# Reshaping a nanobody against a baculovirus protein

Our target was the UPF0213 protein in the VLF1-GP41 intergenic region, from Alphabaculovirus.

Target sequence: MATTLYTNKVWCVYILRQDNGKLYTGITSNLNRRIKQHSNKQGAKCLRNATNLRLVYHSASAYDYNTAARMEYNLKRKCSKYFKLRLIKAKPLLLHKFLLANKL

Starting nanobody, numbered sequentially: EVQLVESGGGLVQPGGSLRLSCAASGFTIGPYAMAWYRQAPGKGRELVAGITSNGSPDYADSVKGRFTISRDNAKNTLYLQMNSLRPEDTAVYYCAALRNYVVYYGNLEHWGQGTLVTVSS

Predicted structure:
């Protein structure tokens, strides 16, 4: 296969919620596999002691890696928890359009 | 067993039209966001169009104005009307069901096997 993972537009952005209400933002090219890794405590180190992780949002798998990573960074570093809760409620398929509409 | 089965692909000349169908069985599409993806030979898979569970559509820029996604929850079927087809639209087209509700376990995405669309003079 000549196609590289980073040039494919198959990445999505997702948000998990912990029992304590903390939100975790991530990206993946295979959502089913990544969520299974988190449920088996093989995901991010900051989540290994968390209980009852819930997937509360994911975008369509529509982005190359660099675009997904930029959106992930913006959500982690430039967005309040309140904004992320609005995003989760809105459930946009094309996350980049939602972020653009909110000047992000 | 969960299945998504695409149909309606074929050979068409540039400027022509095709309508793709995706019939779901083993689950109801109502609570799912639904989408069409395509994969051209030697290329990565890309989103073409998506539609939310409440019927709000969205499109890749490359197909906006030419393609229309729709769903018929009563018939458990997703559609893609493709007009003004171009050679660069040649690809295998895949139907996907994308759960966007909270789910801890189980499959979050279901995929079809694909239908080939060839646009060539």
């Amino acid at each position: 296969m000549a196609t590289t993972l980073y040039t494919n537009k198959v990445w999505c952005v997702y948000i998990l919620r912990q029992d304590n209400g903390k939100l975790y933002t991530g990206i993946t090219s295979n959502l089913n596999r990544r969520i299974k890794q988190h449920s088996n405590k093989q995901g991010a180190k900051c989540l290994r002691n968390a209980t009852n992780l819930r997937l509360v949002y994911h975008s369509a798998s529509a982005y190359d890696y660099n675009t997904a990573a930029r959106m992930e960074y913006n959500l982690k570093r430039k967005c309040s928890k309140y904004f992320k809760l609005r995003l989760i409620k809105a459930k946009p398929l094309l996350l980049h359009k939602f972020l653009l509409a909110n000047k992000l | 067993e969960v299945q998504l089965v695409e149909s309606g692909g074929g050979l068409v000349q540039p400027g022509g039209s095709l309508r793709l169908s995706c019939a779901a069985s083993g689950f109801t599409i109502g609570p799912y966001a639904m989408a069409w993806y395509r994969q051209a030979p030697g290329k990565g898979r890309e989103l073409v169009a998506g539609i939310t569970s409440n019927g709000s559509p969205d499109y890749a820029d490359s197909v906006k104005g030419r393609f229309t996604i729709s769903r018929d929850n009563a018939k458990n079927t997703l559609y893609l009307q493709m007009n003004s087809l171009r050679p660069e639209d040649t690809a295998v087209y895949y139907c996907a069901a994308l759960r966007n509700y909270v789910v801890y376990y189980g499959n979050l995405e279901h995929w079809g096997q694909g239908t080939l669309v060839t646009v060539s003079s």

Every structure and every effect on binding came from computer prediction, and none was measured.

## Leucine in place of Asp58

We began in the nanobody's CDR2, where Asp58 lay against target Leu94 and formed a salt bridge with Lys97. With leucine there, predicted binding was weaker, and no reliable pose emerged. Leucine gave up the charge pair and perhaps offered too little in return.

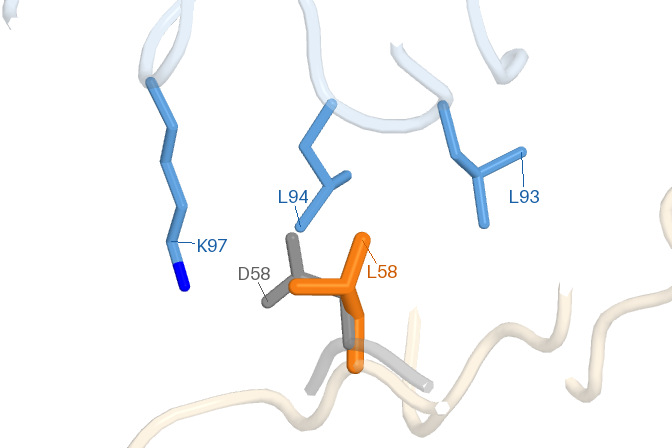
Leucine (new, orange) in place of Asp58 (old, gray), with target Leu93, Leu94 and Lys97 (blue). The close-ups each come from a single predicted structure, whose polar contacts are dashed; the description keeps to bonds found in a majority of the models.

## Proline in place of Leu98, threonine in place of Tyr104, tryptophan in place of Asn107

In CDR3, Tyr104 touched target Asn52 and Leu53 and hydrogen-bonded to Arg54, while Leu98 and Asn107 only grazed target His58 and Asn32, respectively. The three swaps were predicted to weaken binding. The pose was uncertain, and no single swap could be blamed.

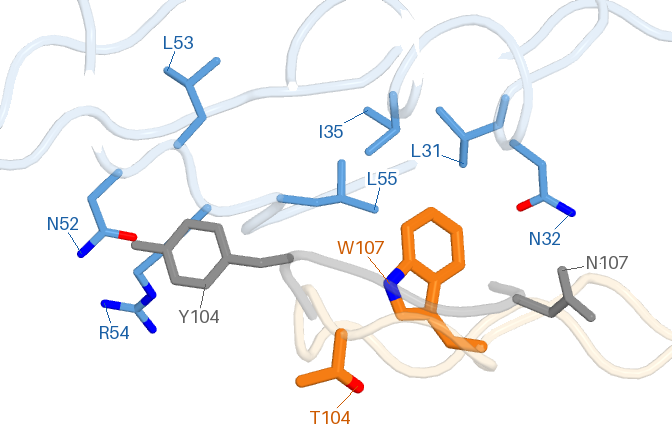
Tryptophan in place of Asn107 and threonine in place of Tyr104, with target Asn32, Asn52 and Arg54.

## Aspartate in place of Arg99, leucine in place of Val102, tyrosine in place of Leu108

Still in the starting design, Arg99 made a backbone hydrogen bond to target His58, and Val102 rested on target Arg54, Leu55 and Val56. Leu108 covered target Leu31, Ile35 and Leu55, its backbone bonded to Asn32.

This candidate was expected to enhance affinity and became the running best. Both backbone bonds survived, Leu102 touched target Leu55 and Val56, and Tyr108 covered the same hydrophobic patch as its predecessor. Larger side chains may have fitted these surfaces better, though the gain belonged to the trio.

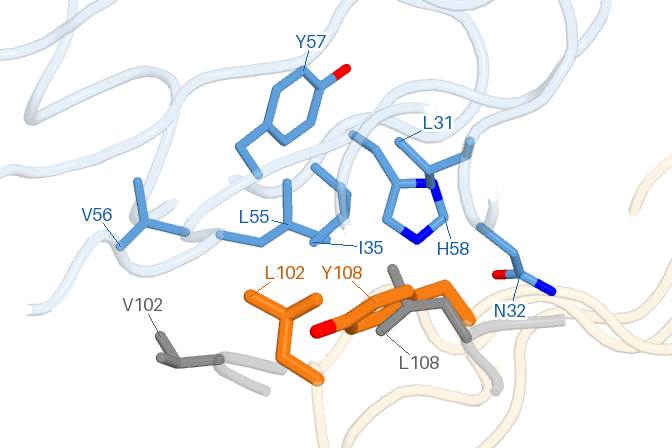
Tyrosine in place of Leu108 and leucine in place of Val102, with target Leu31, Ile35, Leu55 and Val56.

## Threonine in place of Gly106

Gly106 of the new running best just brushed target Asn32. Threonine left predicted binding about the same and was not kept. It scarcely reached Asn32 either, so it probably had little to contribute.

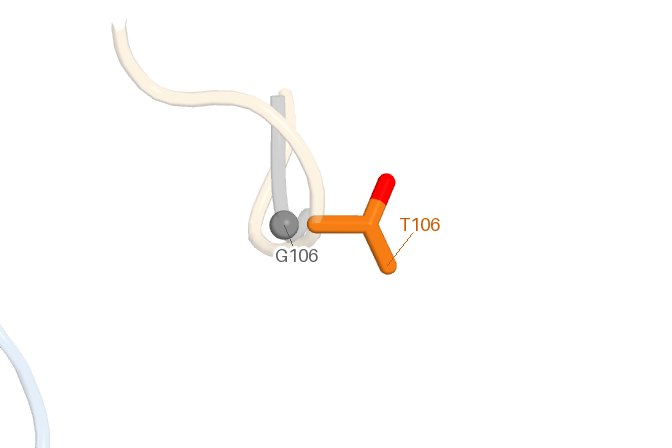
Threonine in place of Gly106, with no target residue near enough to show.

## Aspartate in place of Glu109

The nanobody's Glu109 hydrogen-bonded to target Ser61. What happened with the same charge on a side chain one carbon shorter? Predicted binding was much weaker, with no dependable pose. Reach may have mattered here, since charge alone was not enough.

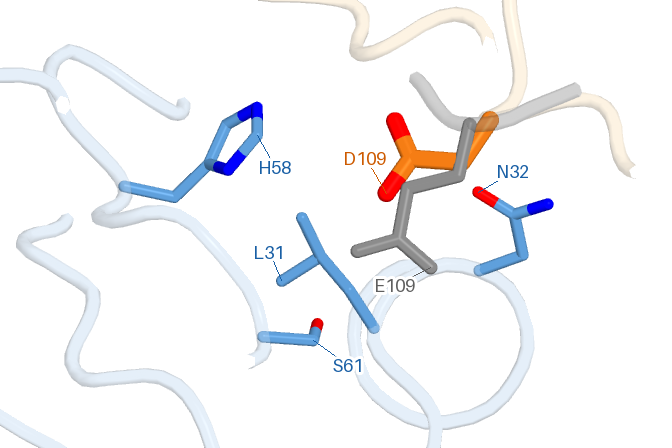
Aspartate in place of Glu109, with target Asn32, His58 and Ser61.

## Proline in place of Tyr101

Tyr101, also in CDR3, leaned against target Lys91. Proline was expected to reduce affinity sharply, and the nanobody could not be placed with confidence. Losing the ring, constraining the loop's backbone, or both could have been responsible.

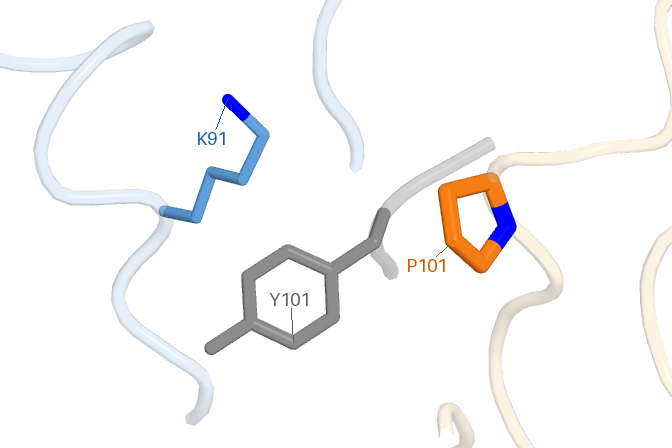
Proline in place of Tyr101, overlaid on the earlier design's pose, with target Lys91.

## Isoleucine in place of Leu98

By now the nanobody's Leu98 rested on target Ala60. Its isomer, isoleucine, was predicted to strengthen binding and joined the running best. Ile98 kept that contact and also reached target Leu93, suggesting that branching nearer the backbone suited this hydrophobic spot.

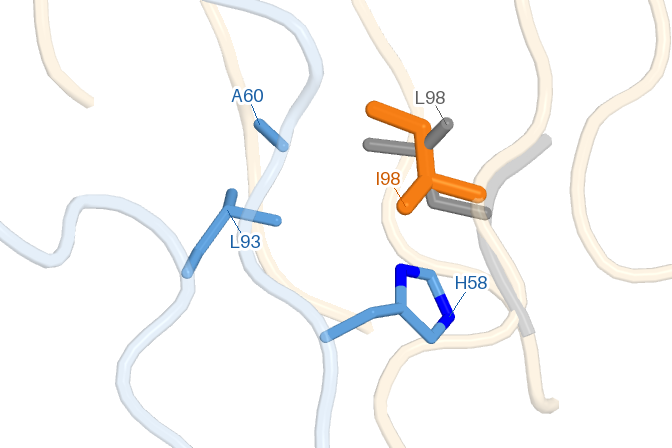
Isoleucine in place of Leu98, with target His58, Ala60 and Leu93.

## Phenylalanine in place of Leu102

Next came an aromatic ring where Leu102 met Leu55 and Val56 on a target strand. Predicted binding was weaker. Yet Phe102 kept both contacts and added target Tyr57 and His58, while the nanobody's Glu109 gained target Leu31. The contacts did not explain the loss.

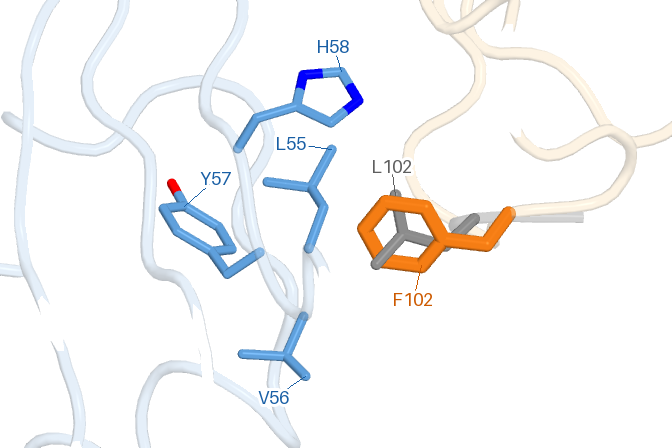
Phenylalanine in place of Leu102, with target Leu55, Val56, Tyr57 and His58.

## Tryptophan in place of Tyr108

Tyr108 sat against target Leu31, Asn32, Ile35 and Leu55, with its backbone bond to Asn32. Enlarging it to tryptophan was expected to reduce affinity. Trp108 retained all of this and reached target His58 too, so perhaps the double ring fitted less comfortably despite touching more.

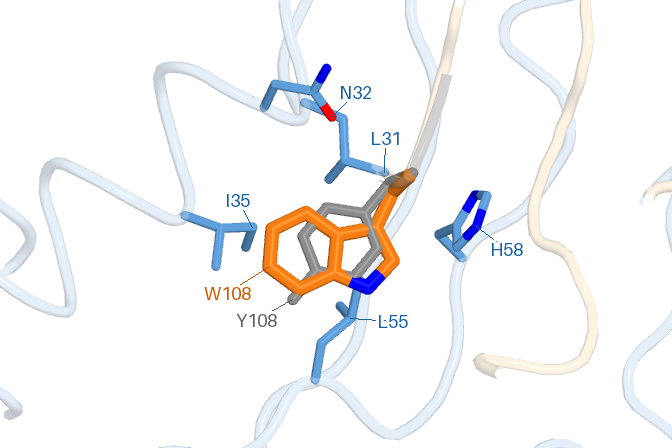
Tryptophan in place of Tyr108, with target Leu31, Ile35, Leu55 and His58.

## Arginine in place of Ala33

Over in CDR1, little Ala33 touched target Leu93. The swap to arginine was predicted to weaken binding.

Arg33 contacted target Lys91 and Leu93 and hydrogen-bonded to the backbones of His58 and Lys91, but the pose shifted. Despite other new contacts, the nanobody lost hydrogen bonds from Asn100 to target Lys91 and from Glu109 to target Asn32, and its Lys64 approached the like charge of target Lys97. Making room for arginine probably cost more than it earned.

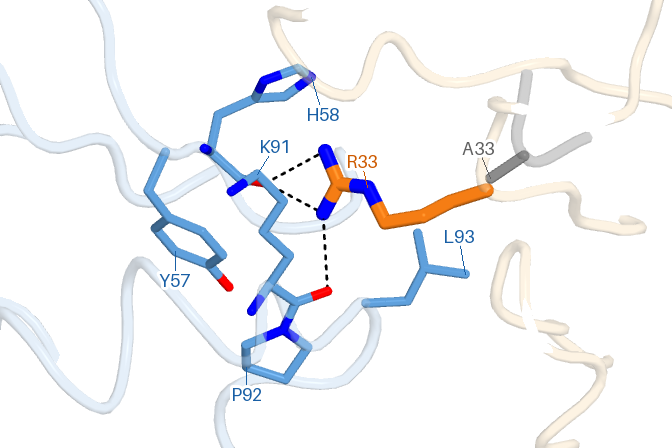
Arginine in place of Ala33, with target His58, Lys91 and Leu93.

## Methionine in place of Ala33, glutamate in place of Asp99, aspartate in place of Tyr101

This candidate altered Ala33 beside target Leu93, Asp99 with its backbone bond to target His58, and Tyr101 against target Lys91. Predicted binding was far weaker, and no trustworthy pose was found. Crowding at position 33 or losing the ring at 101 was plausible, but neither was isolated.

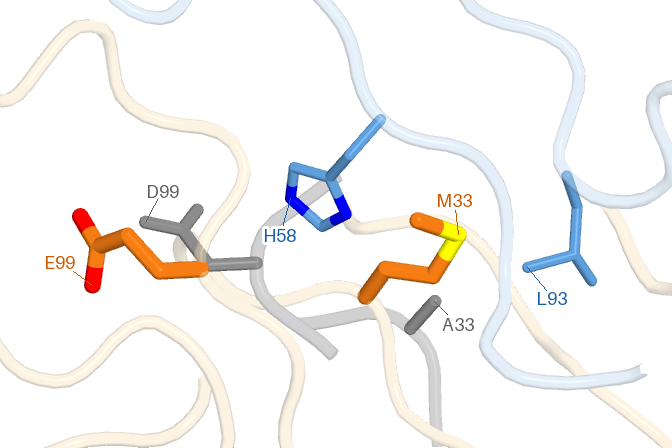
Methionine in place of Ala33 and glutamate in place of Asp99, with target His58 and Leu93.

## Glutamate in place of Asp58 and Asn100, leucine in place of Tyr108

Asp58 still met target Leu94 and Lys97, and Tyr108 covered the patch around target Leu31. Asn100 touched target Leu93 and hydrogen-bonded to the backbone of Lys91. Together, the swaps were expected to reduce affinity greatly.

Glu58 kept the salt bridge and Leu108 the hydrophobic contacts, but Glu100 hardly reached target Lys91, and both it and Ile98 lost target Leu93. That pointed toward position 100 without proving it responsible.

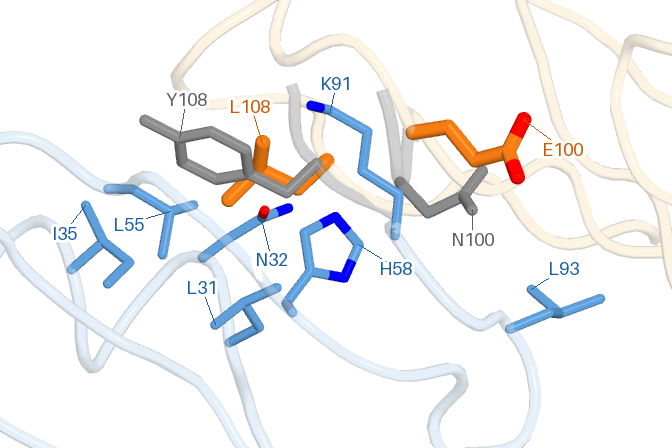
Leucine in place of Tyr108 and glutamate in place of Asn100, with target Leu31, Ile35, Lys91 and Leu93.

## Phenylalanine in place of Asp58

Here an aromatic ring replaced the aspartate that lay on target Leu94 and paired with Lys97. Predicted binding was stronger, making this the running best.

Phe58 gave up the salt bridge and spanned target Leu93 and Leu94. In the framework, Tyr37 gained target Val10 and Arg45 a backbone hydrogen bond to target Asn8, while Ile98 left target Ala60 and Tyr108 eased off target Asn32. Covering two leucines with a broad ring probably outweighed the lost charge pair.

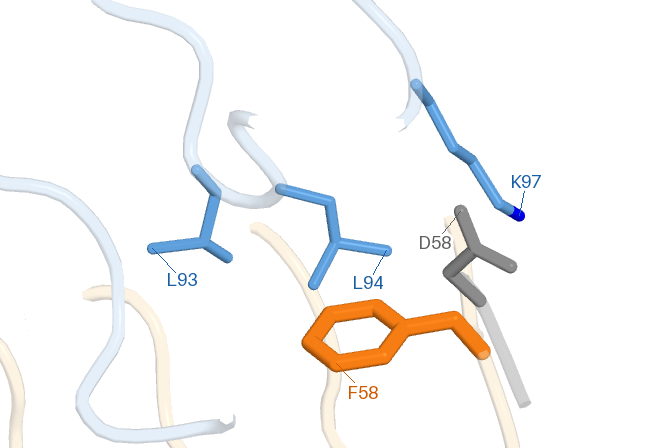
Phenylalanine in place of Asp58, with target Leu93, Leu94 and Lys97.

## Isoleucine in place of Ala33

Back in CDR1, a larger hydrophobic side chain replaced the alanine touching target Leu93. The swap was predicted to weaken binding severely. The nanobody took a different pose, with Ile33 merely skimming target Ala62. As with arginine, there seemed to be too little room.

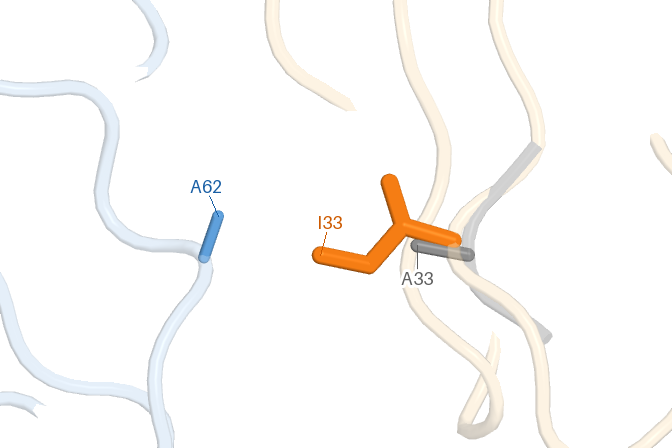
Isoleucine in place of Ala33, with the old binder overlaid on the new pose, near target Ala62.

## Leucine in place of Phe58

Leucine now replaced the ring lying across target Leu93 and Leu94. This candidate was expected to reduce affinity. Leu58 touched both leucines, but despite added CDR3 contacts, the nanobody's Arg45 lost its backbone bonds to target Asn8 and Lys9. The ring may have seated the framework better.

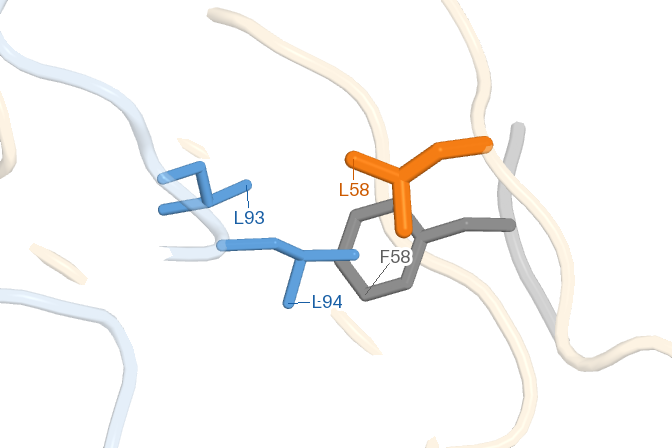
Leucine in place of Phe58, with target Leu93 and Leu94.

## Glutamate in place of Phe58, serine in place of Tyr105, leucine in place of Tyr108

Phe58 covered target Leu93 and Leu94, Tyr108 covered target Leu31, Ile35 and Leu55, and Tyr105 had no consistent partner. With all three replaced, predicted binding was much weaker.

Glu58 restored the salt bridge to target Lys97 but lost Leu93, and the nanobody's Tyr37 lost target Val10. Leu108 held its patch, and Ser105 found no partner. Poorer hydrophobic packing was a likely cause, though the swaps could not be separated.

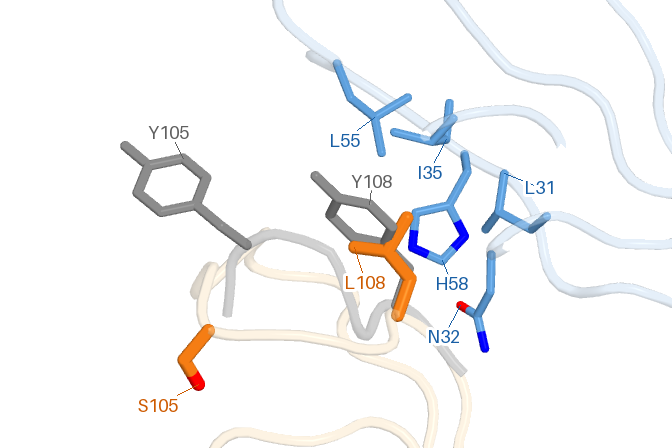
Leucine in place of Tyr108 and serine in place of Tyr105, with target Leu31, Ile35 and Leu55.

## The overall best and what the predictions favored

The best design carried phenylalanine in place of Asp58, isoleucine in place of Leu98, aspartate in place of Arg99, leucine in place of Val102 and tyrosine in place of Leu108. Its predicted binding was far stronger than the starting design's, with moderate confidence in the interface.

Final sequence: EVQLVESGGGLVQPGGSLRLSCAASGFTIGPYAMAWYRQAPGKGRELVAGITSNGSPFYADSVKGRFTISRDNAKNTLYLQMNSLRPEDTAVYYCAAIDNYLVYYGNYEHWGQGTLVTVSS

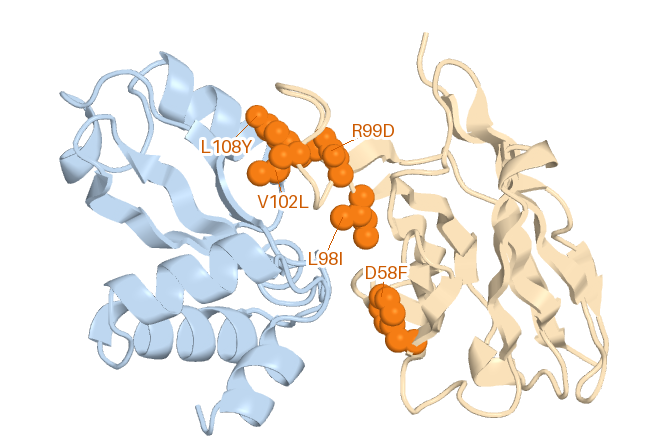
The final complex, with the target pale blue, the binder pale orange and the changed side chains as orange spheres.

So what did this target want? The predictions favored well-sized hydrophobic side chains: phenylalanine at binder position 58 over target Leu93 and Leu94, and isoleucine at 98. They preferred leucine to phenylalanine at 102, against target Leu55 and Val56, and tyrosine to tryptophan at 108, against target Leu31, Ile35 and Leu55.

They also favored keeping a small Ala33 beside target Leu93, Tyr101 against target Lys91, a full-length Glu109 reaching target Ser61 and, less certainly, Asn100 beside target Leu93. Backbone hydrogen bonds tied binder position 99 to target His58, and 108 and 109 to target Asn32. Framework Tyr37, Arg45, Glu46 and Leu47 met the target loops around Val10 and Ser61.

The swaps to avoid were those that added bulk at binder position 33, oversized 102 or 108, shortened 109 or put proline at 101. Extra contacts alone were no promise of stronger predicted binding.